Biochemist: Which surface of the target does the binder cover? The target is an OmpR/PhoB-type domain-containing protein from Gammaproteobacteria, and the binder is a 64-residue minibinder.

Target: MKYKFLDFEFDSSSLILTKNNNDIAIRHNEAKLLALMISQPERVFSKEDILAEVWQDKVVSEQAVFQNISHLRGLFGNTAIKTFSKRGYQWQLALQTNSEICTGAPTKINVIEKAPSKSAKQLSS

Starting binder: QNPFADDPLYGEILFFARENRDIIRRLGFDAFRSMWLREAPGSYEVSPEDLEEMLRRAFREINQ

This is the structural model for those sequences.
């Protein structure tokens, strides 16, 4: 299934990520994590859910999850994935699929509480 | 006991603290808090009380 967000296209069956028709390097587990989260963008995935779905029965440290989340944030921006204390991670960017393309909806990122104050000048330092 | 031991946000904070352990240990807690707030990986949802507690616990953990 093909997804569009920002200037990217991602095929969740082939795990191929492109930007403006150029292939973007992505590690296998990072691509699996991306595919998982965008397949259910309203779902909050626990750390355990991610470990089970992306690494399955492999023994890996929790640091692997944090590192993959950090790499995805590096690719798509810090606000692409939200971390909910006590719950887990949720995809935030609006998605368009090959079955339907909904324009004009990508800004519904929930700028809640501490919100986008950081976009305000960065003079708080 | 640490009520945040399995919390994903605490895990991120602790990972950040461990990656910067030497400088955080030298500069102290207030520097650590400022580093986290400026360099945090992205959006998160947490009460201010829990965030402060997580930062203090992570700081204590890297100083053990």
């Amino acid at each position: 299934m093909k997804y569009k967000f920002l200037d990217f296209e991602f095929d969740s069956s082939s795990l191929i990520l492109t930007k403006n028709n150029n292939d973007i390097a992505i590690r296998h587990n990072e691509a699996k994590l991306l595919a998982l989260m965008i397949s259910q963008p309203e779902r909050v995935f626990s750390k355990e859910d991610i470990l089970a779905e992306v690494w399955q029965d492999k023994v890996v440290s929790e640091q692997a999850v944090f590192q993959n989340i950090s790499h995805l944030r590096g690719l798509f921006g810090n606000t692409a994935i939200k971390t909910f204390s006590k719950r887990g991670y949720q995809w935030q960017l609006a998605l368009q699929t090959n079955s339907e393309i909904c324009t004009g909806a990508p800004t519904k990122i929930n700028v809640i509480e501490k919100a986008p104050s950081k976009s305000a000048k960065q003079l708080s330092s | 006991q640490n009520p945040f031991a399995d919390d994903p946000l605490y895990g991120e904070i602790l990972f950040f603290a461990r990656e910067n352990r030497d400088i955080i240990r030298r500069l102290g807690f207030d520097a650590f808090r400022s580093m986290w707030l400026r360099e945090a990986p992205g959006s998160y949802e947490v009460s201010p009380e829990d965030l402060e507690e997580m930062l203090r616990r992570a700081f204590r953990e890297i100083n053990q």

Structural biologist: It covers a helix and the neighbouring strands. The binder's first helix lies against target Phe66, Arg73, Thr83 and Tyr89, while binder residues 43 to 45 pair backbone to backbone with target Thr83 and Ser85. Every structure and binding outcome here is computed, and none is measured.

Biochemist: Each trial alters the reference, the best binder so far. Is Leu9→Ser + Glu12→Trp + Ser43→Gln likely to hurt binding?

Structural biologist: Yes, it likely hurts badly. Trp12 spreads across the target helix but gives up glutamate's salt bridge to Arg73 and hydrogen bond to Thr83. Ser9 also loses target Thr83, while Gln43 adds contact with Thr79. The extra packing may not repay the lost polar bonds.

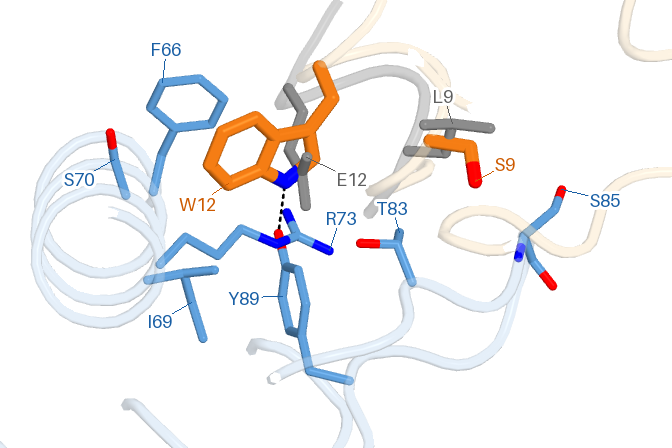
Glu12→Trp and Leu9→Ser near target Phe66, Arg73 and Thr83, with old side chains gray, new ones orange and target residues blue. These views use one predicted model apiece and draw its polar contacts as dashes; the text follows the consensus of the predictions, so the two can differ.

Biochemist: What is the net effect of Phe15→Tyr?

Structural biologist: A predicted gain. Phe15, in the first helix, has no steady contact, whereas tyrosine packs against target Phe66 and Gln67. A ring with a hydroxyl plausibly suits this partly aromatic, partly polar patch. This becomes the reference.

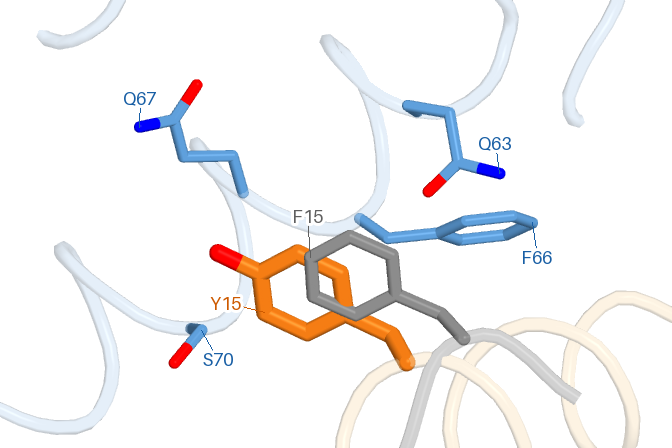
Phe15→Tyr beside target Phe66, Gln67 and Ser70.

Biochemist: Should I expect Glu12→Asp + Ala40→Ser to boost binding?

Structural biologist: Yes, a boost is likely. Asp12 keeps the salt bridge to target Arg73 and the hydrogen bonds to Thr83 and Tyr89. The shorter acid may let the helix settle, since binder Tyr15 now reaches target Ser70. Ser40, in the second helix, loses a faint contact with target Asn78. Their effects can't be separated, and both carry forward.

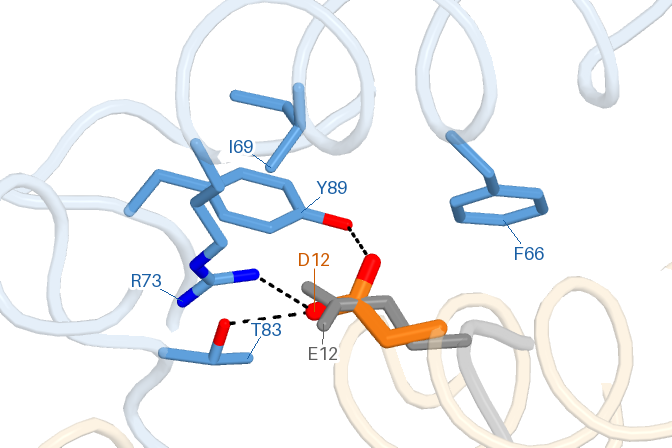
Glu12→Asp with target Arg73, Thr83 and Tyr89.

Biochemist: What is the expected outcome of Pro8→Val + Arg18→Glu + Pro41→Lys?

Structural biologist: Probably improved binding. Val8 keeps proline's packing on target Thr83, Gly88 and Tyr89, trading Lys86 and a backbone hydrogen bond for contact with Lys47. Loop residue Lys41 rests more firmly on target Thr79, and Glu18 only grazes Gln63, as arginine does. Binder Glu45 loses its salt bridge to target Lys82, but better packing may outweigh that. All three join the reference.

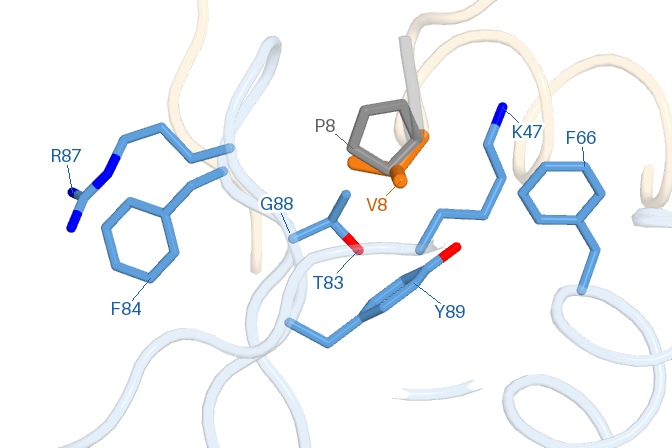
Pro8→Val among target Lys47, Thr83, Gly88 and Tyr89.

Biochemist: Is Gly11→Leu + Asp12→Glu + Tyr15→Phe likely to weaken the interaction?

Structural biologist: Yes, it likely does. Glu12 holds target Arg73 but loses Tyr89, Phe15 loses Gln67 and Ser70, and Leu11 merely brushes Lys47 and Phe66. The first helix seems less well seated, even though binder Glu45 regains its salt bridge.

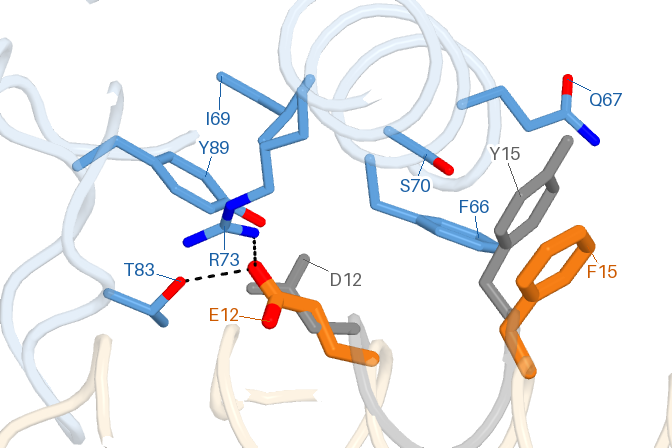
Asp12→Glu and Tyr15→Phe near target Phe66, Arg73 and Tyr89.

Biochemist: What is the net effect of Asp6→Tyr + Glu45→Tyr?

Structural biologist: A large predicted loss. In the reference, loop residue Asp6 sits near the like charge of target Glu62, and Glu45 pairs with the target backbone and packs on Phe84. The variant can't be placed reliably, so there are no new contacts to interpret.

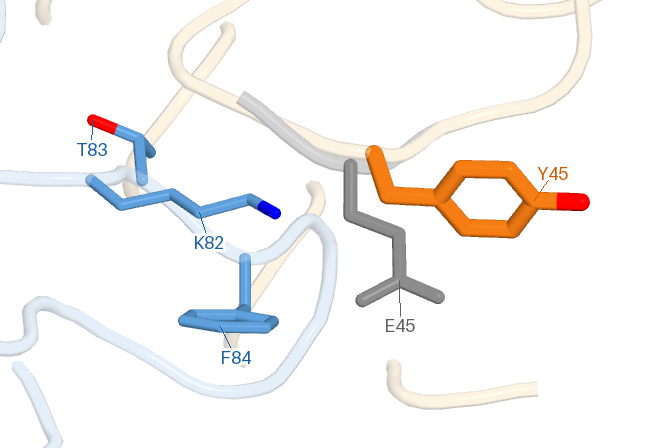
Glu45→Tyr laid onto the reference pose, beside target Lys82, Thr83 and Phe84.

Biochemist: Should Glu18→Gln + Lys41→Thr + Glu45→Ser boost binding?

Structural biologist: No, expect a decline. Ser45 preserves the backbone bonds and the contact with target Phe84, and Gln18 still skims Gln63. Thr41 has less hold on target Thr79 than the longer lysine, which may contribute, as may removing two acids.

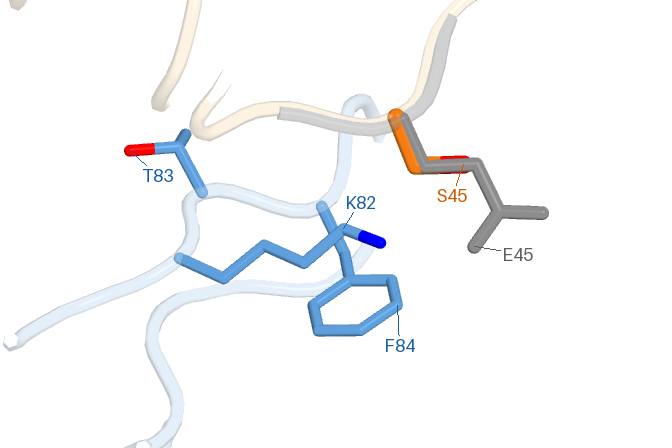
Glu45→Ser beside target Lys82, Thr83 and Phe84.

Biochemist: What outcome is expected from Val46→Glu + Asp50→Ile?

Structural biologist: Probably diminished binding. Glu46 keeps valine's contact with target Ser85 and adds a hydrogen bond. Ile50, in the third helix, loses aspartate's light contact with target Lys86. Removing an acid near that lysine may cost more than the new bond earns.

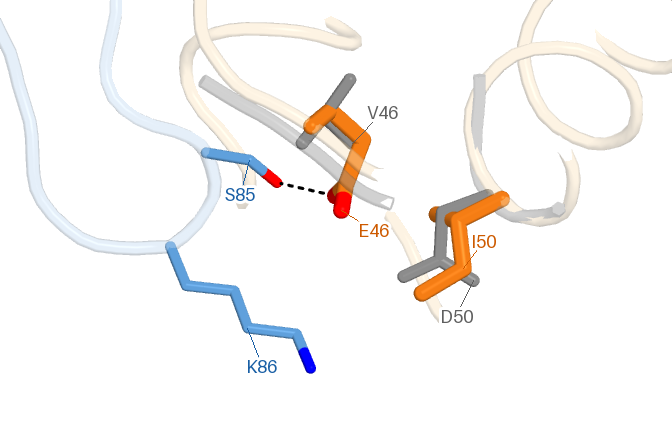
Val46→Glu and Asp50→Ile near target Ser85 and Lys86.

Biochemist: Would Gly11→Tyr + Lys41→Thr hurt?

Structural biologist: Yes, a severe loss is predicted. Tyr11 packs on target Phe66, which glycine hardly reaches, but binder Tyr15 loses both Phe66 and Gln67. The new ring may crowd out the existing one. Thr41 again loosens the contact with target Thr79.

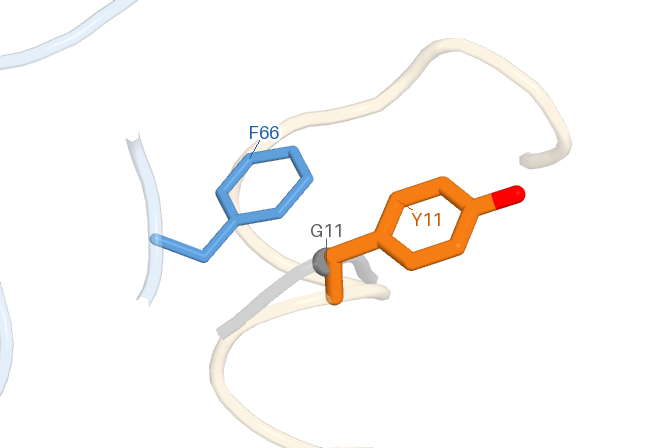
Gly11→Tyr beside target Phe66.

Biochemist: And the net effect of Glu18→Asp alone?

Structural biologist: A large net loss in predicted binding. Only a glancing contact between the first helix and target Gln63 disappears, so the contacts don't explain a drop this size.

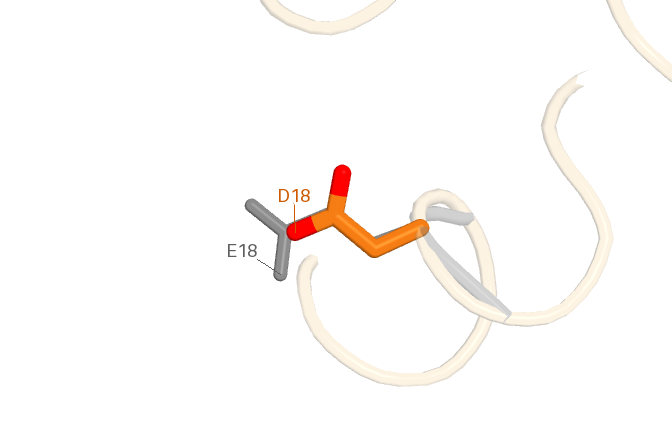
Glu18→Asp, with the old binder laid onto the new pose and no target residue close enough to draw.

Biochemist: Should I expect a boost from Asp50→Ala?

Structural biologist: No, expect a steep decline. The slight contact with target Lys86 goes and the pose shifts, taking binder Leu9 off target Thr83 and binder Tyr15 off Ser70. Aspartate may help orient the binder more than its small contact suggests.

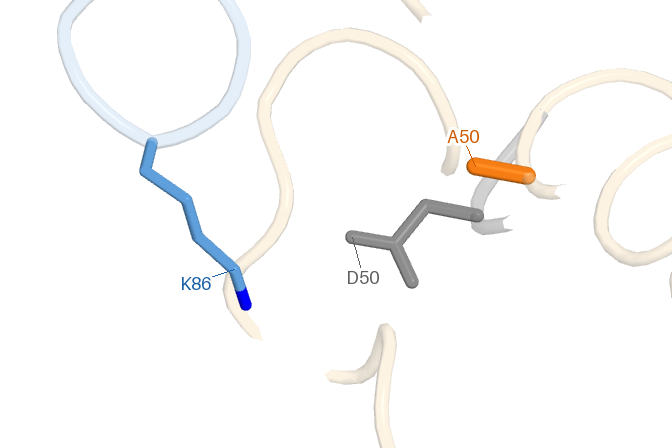
Asp50→Ala near target Lys86.

Biochemist: What do you expect from Asp12→Leu + Asp50→Glu?

Structural biologist: Probably much weaker binding. Leu12 packs on target Phe66, Ile69, Thr83 and Tyr89, but can't make aspartate's salt bridge or hydrogen bonds. Binder Val8 also loses target Lys47 and Thr83. Glu50 forms a salt bridge with target Lys86, apparently too little to compensate.

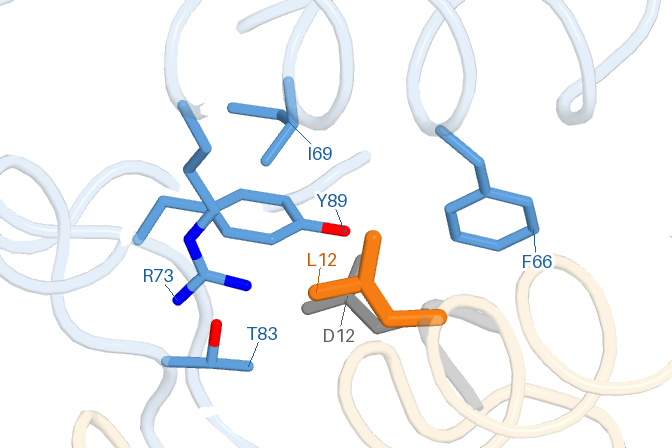
Asp12→Leu among target Phe66, Ile69, Arg73, Thr83 and Tyr89.

Biochemist: Is Asp6→Tyr + Glu45→Gln likely to harm the interaction?

Structural biologist: Yes, likely a great deal. Again the binder has no dependable placement. Both Tyr6 variants behave this way, which casts suspicion on that substitution, but both also replace Glu45.

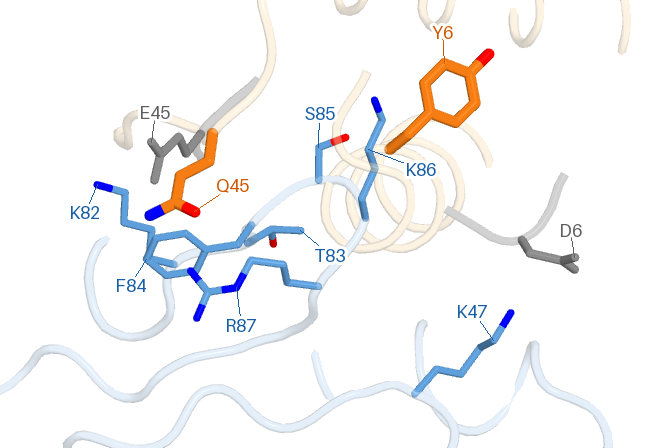
Glu45→Gln and Asp6→Tyr laid onto the reference pose, near target Lys47, Lys82, Phe84 and Lys86.

Biochemist: What is the net effect of Tyr15→Phe + Asp50→Gly?

Structural biologist: A large predicted loss. Phe15 keeps target Phe66 and Gln67 but loses Ser70, and Gly50 has no steady contact with Lys86. Position 50 could account for much of this, given the result with alanine alone.

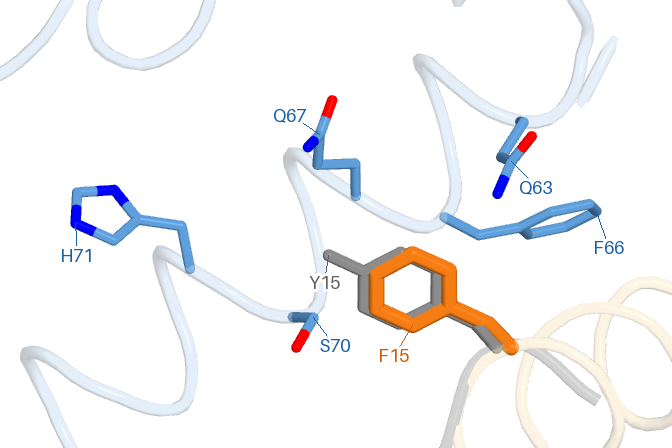
Tyr15→Phe beside target Phe66, Gln67 and Ser70.

Biochemist: Should Leu9→Asn + Glu39→Thr + Ser43→Thr improve binding?

Structural biologist: No, expect a sharp decline. In the reference, Leu9 packs on target Thr83 and Ser85, Glu39 and Ser43 hydrogen-bond to Asn78, and Ser43 pairs with the Thr83 backbone. The variant's position is too uncertain to show which substitution matters.

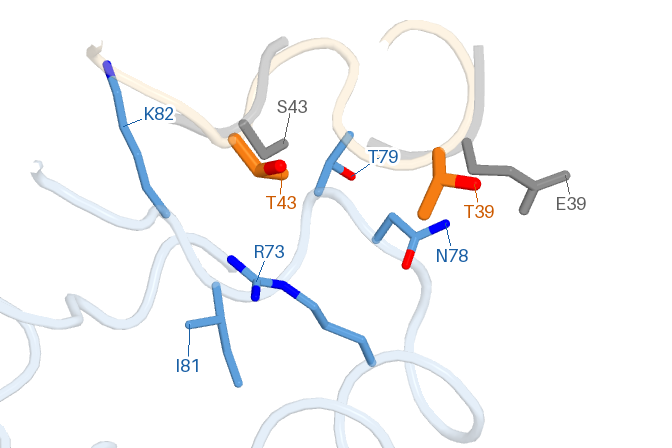
Ser43→Thr and Glu39→Thr laid onto the reference pose, near target Asn78, Thr79 and Ile81.

Biochemist: What is the expected outcome of Glu18→Lys + Ser43→Gln + Glu45→Asp?

Structural biologist: Probably greatly diminished binding. Gln43 swaps the hydrogen bond to target Asn78 for packing on Thr79, Asp45 no longer pairs backbone to backbone with Ser85, and Lys18 loses Gln63. Binder Tyr44 and Val46 also lose their packing, suggesting a disturbed loop.

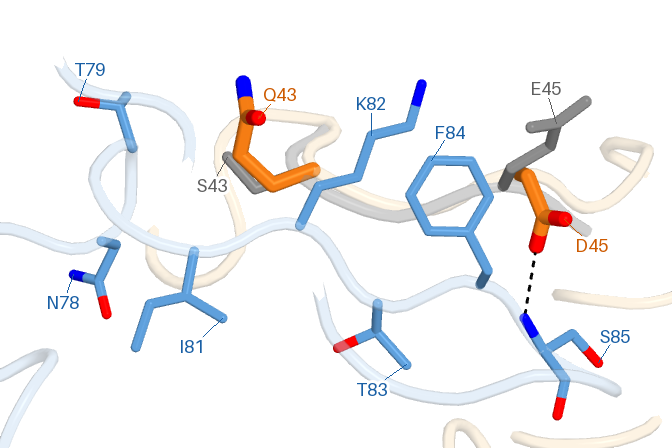
Ser43→Gln and Glu45→Asp along target Thr79, Thr83, Phe84 and Ser85.

Biochemist: Would Gly11→Leu + Val46→Thr hurt binding?

Structural biologist: Yes, likely by a wide margin. Leu11 gains no real hold on target Phe66, the more polar Thr46 eases away from Ser85, and binder Val8 loses target Lys47. These modest changes only partly explain the drop.

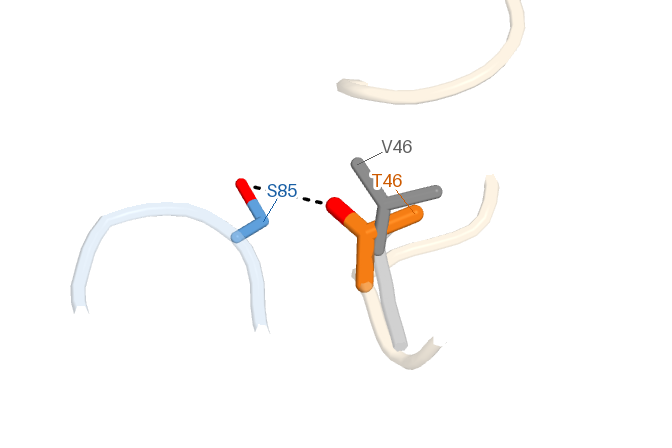
Val46→Thr beside target Ser85.

Biochemist: What is the net effect of Tyr15→Phe + Glu39→Thr + Glu45→Asp?

Structural biologist: A large loss is predicted. Phe15 moves from target Gln67 and Ser70 toward Glu62 and Gln63, Thr39 loses the hydrogen bond to Asn78, and Asp45 again breaks the backbone pairing with Ser85. A new salt bridge from binder Asp12 to target Lys47 apparently can't offset that.

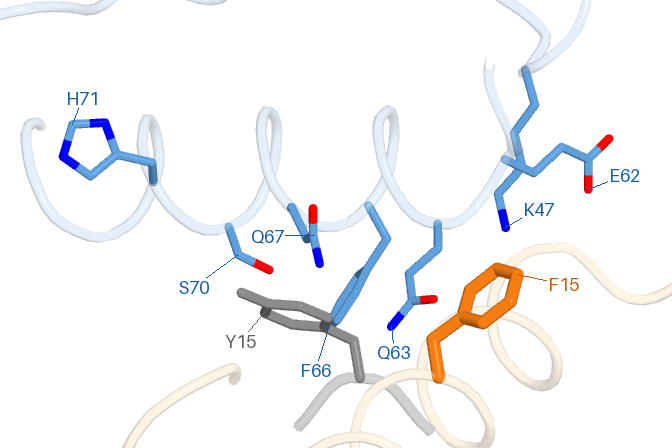
Tyr15→Phe near target Glu62, Gln63, Phe66 and Gln67.

Biochemist: Which design is best overall?

Structural biologist: The one carrying Pro8→Val + Glu12→Asp + Phe15→Tyr + Arg18→Glu + Ala40→Ser + Pro41→Lys. It is predicted to bind far better than the start, with a confidently modelled interface.

Final binder: QNPFADDVLYGDILYFAEENRDIIRRLGFDAFRSMWLRESKGSYEVSPEDLEEMLRRAFREINQ

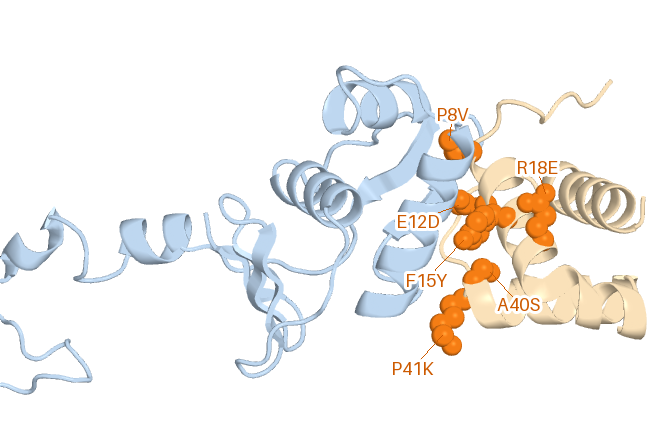
The final complex, with the target pale blue, the binder pale orange and side chains that differ from the start as orange spheres.

Biochemist: So what does this target want from a binder?

Structural biologist: The predictions favor a short acid at binder position 12, bonded to target Arg73, Thr83 and Tyr89, and tyrosine at 15 against Phe66, Gln67 and Ser70. They favor aliphatic side chains at 8 and 9 around target Thr83, and lysine at 41 on Thr79. The binder's loop from 43 to 46 should keep its backbone pairing with target Thr83 and Ser85, with Ser43, Glu45 and Val46 in place.

They also favor keeping binder Glu18 and Asp50, where single substitutions are costly despite slight contacts. They disfavor hydrophobic residues at 12, bulk at 11, tyrosine at 6 and aspartate at 45, though each of those appears only alongside other substitutions.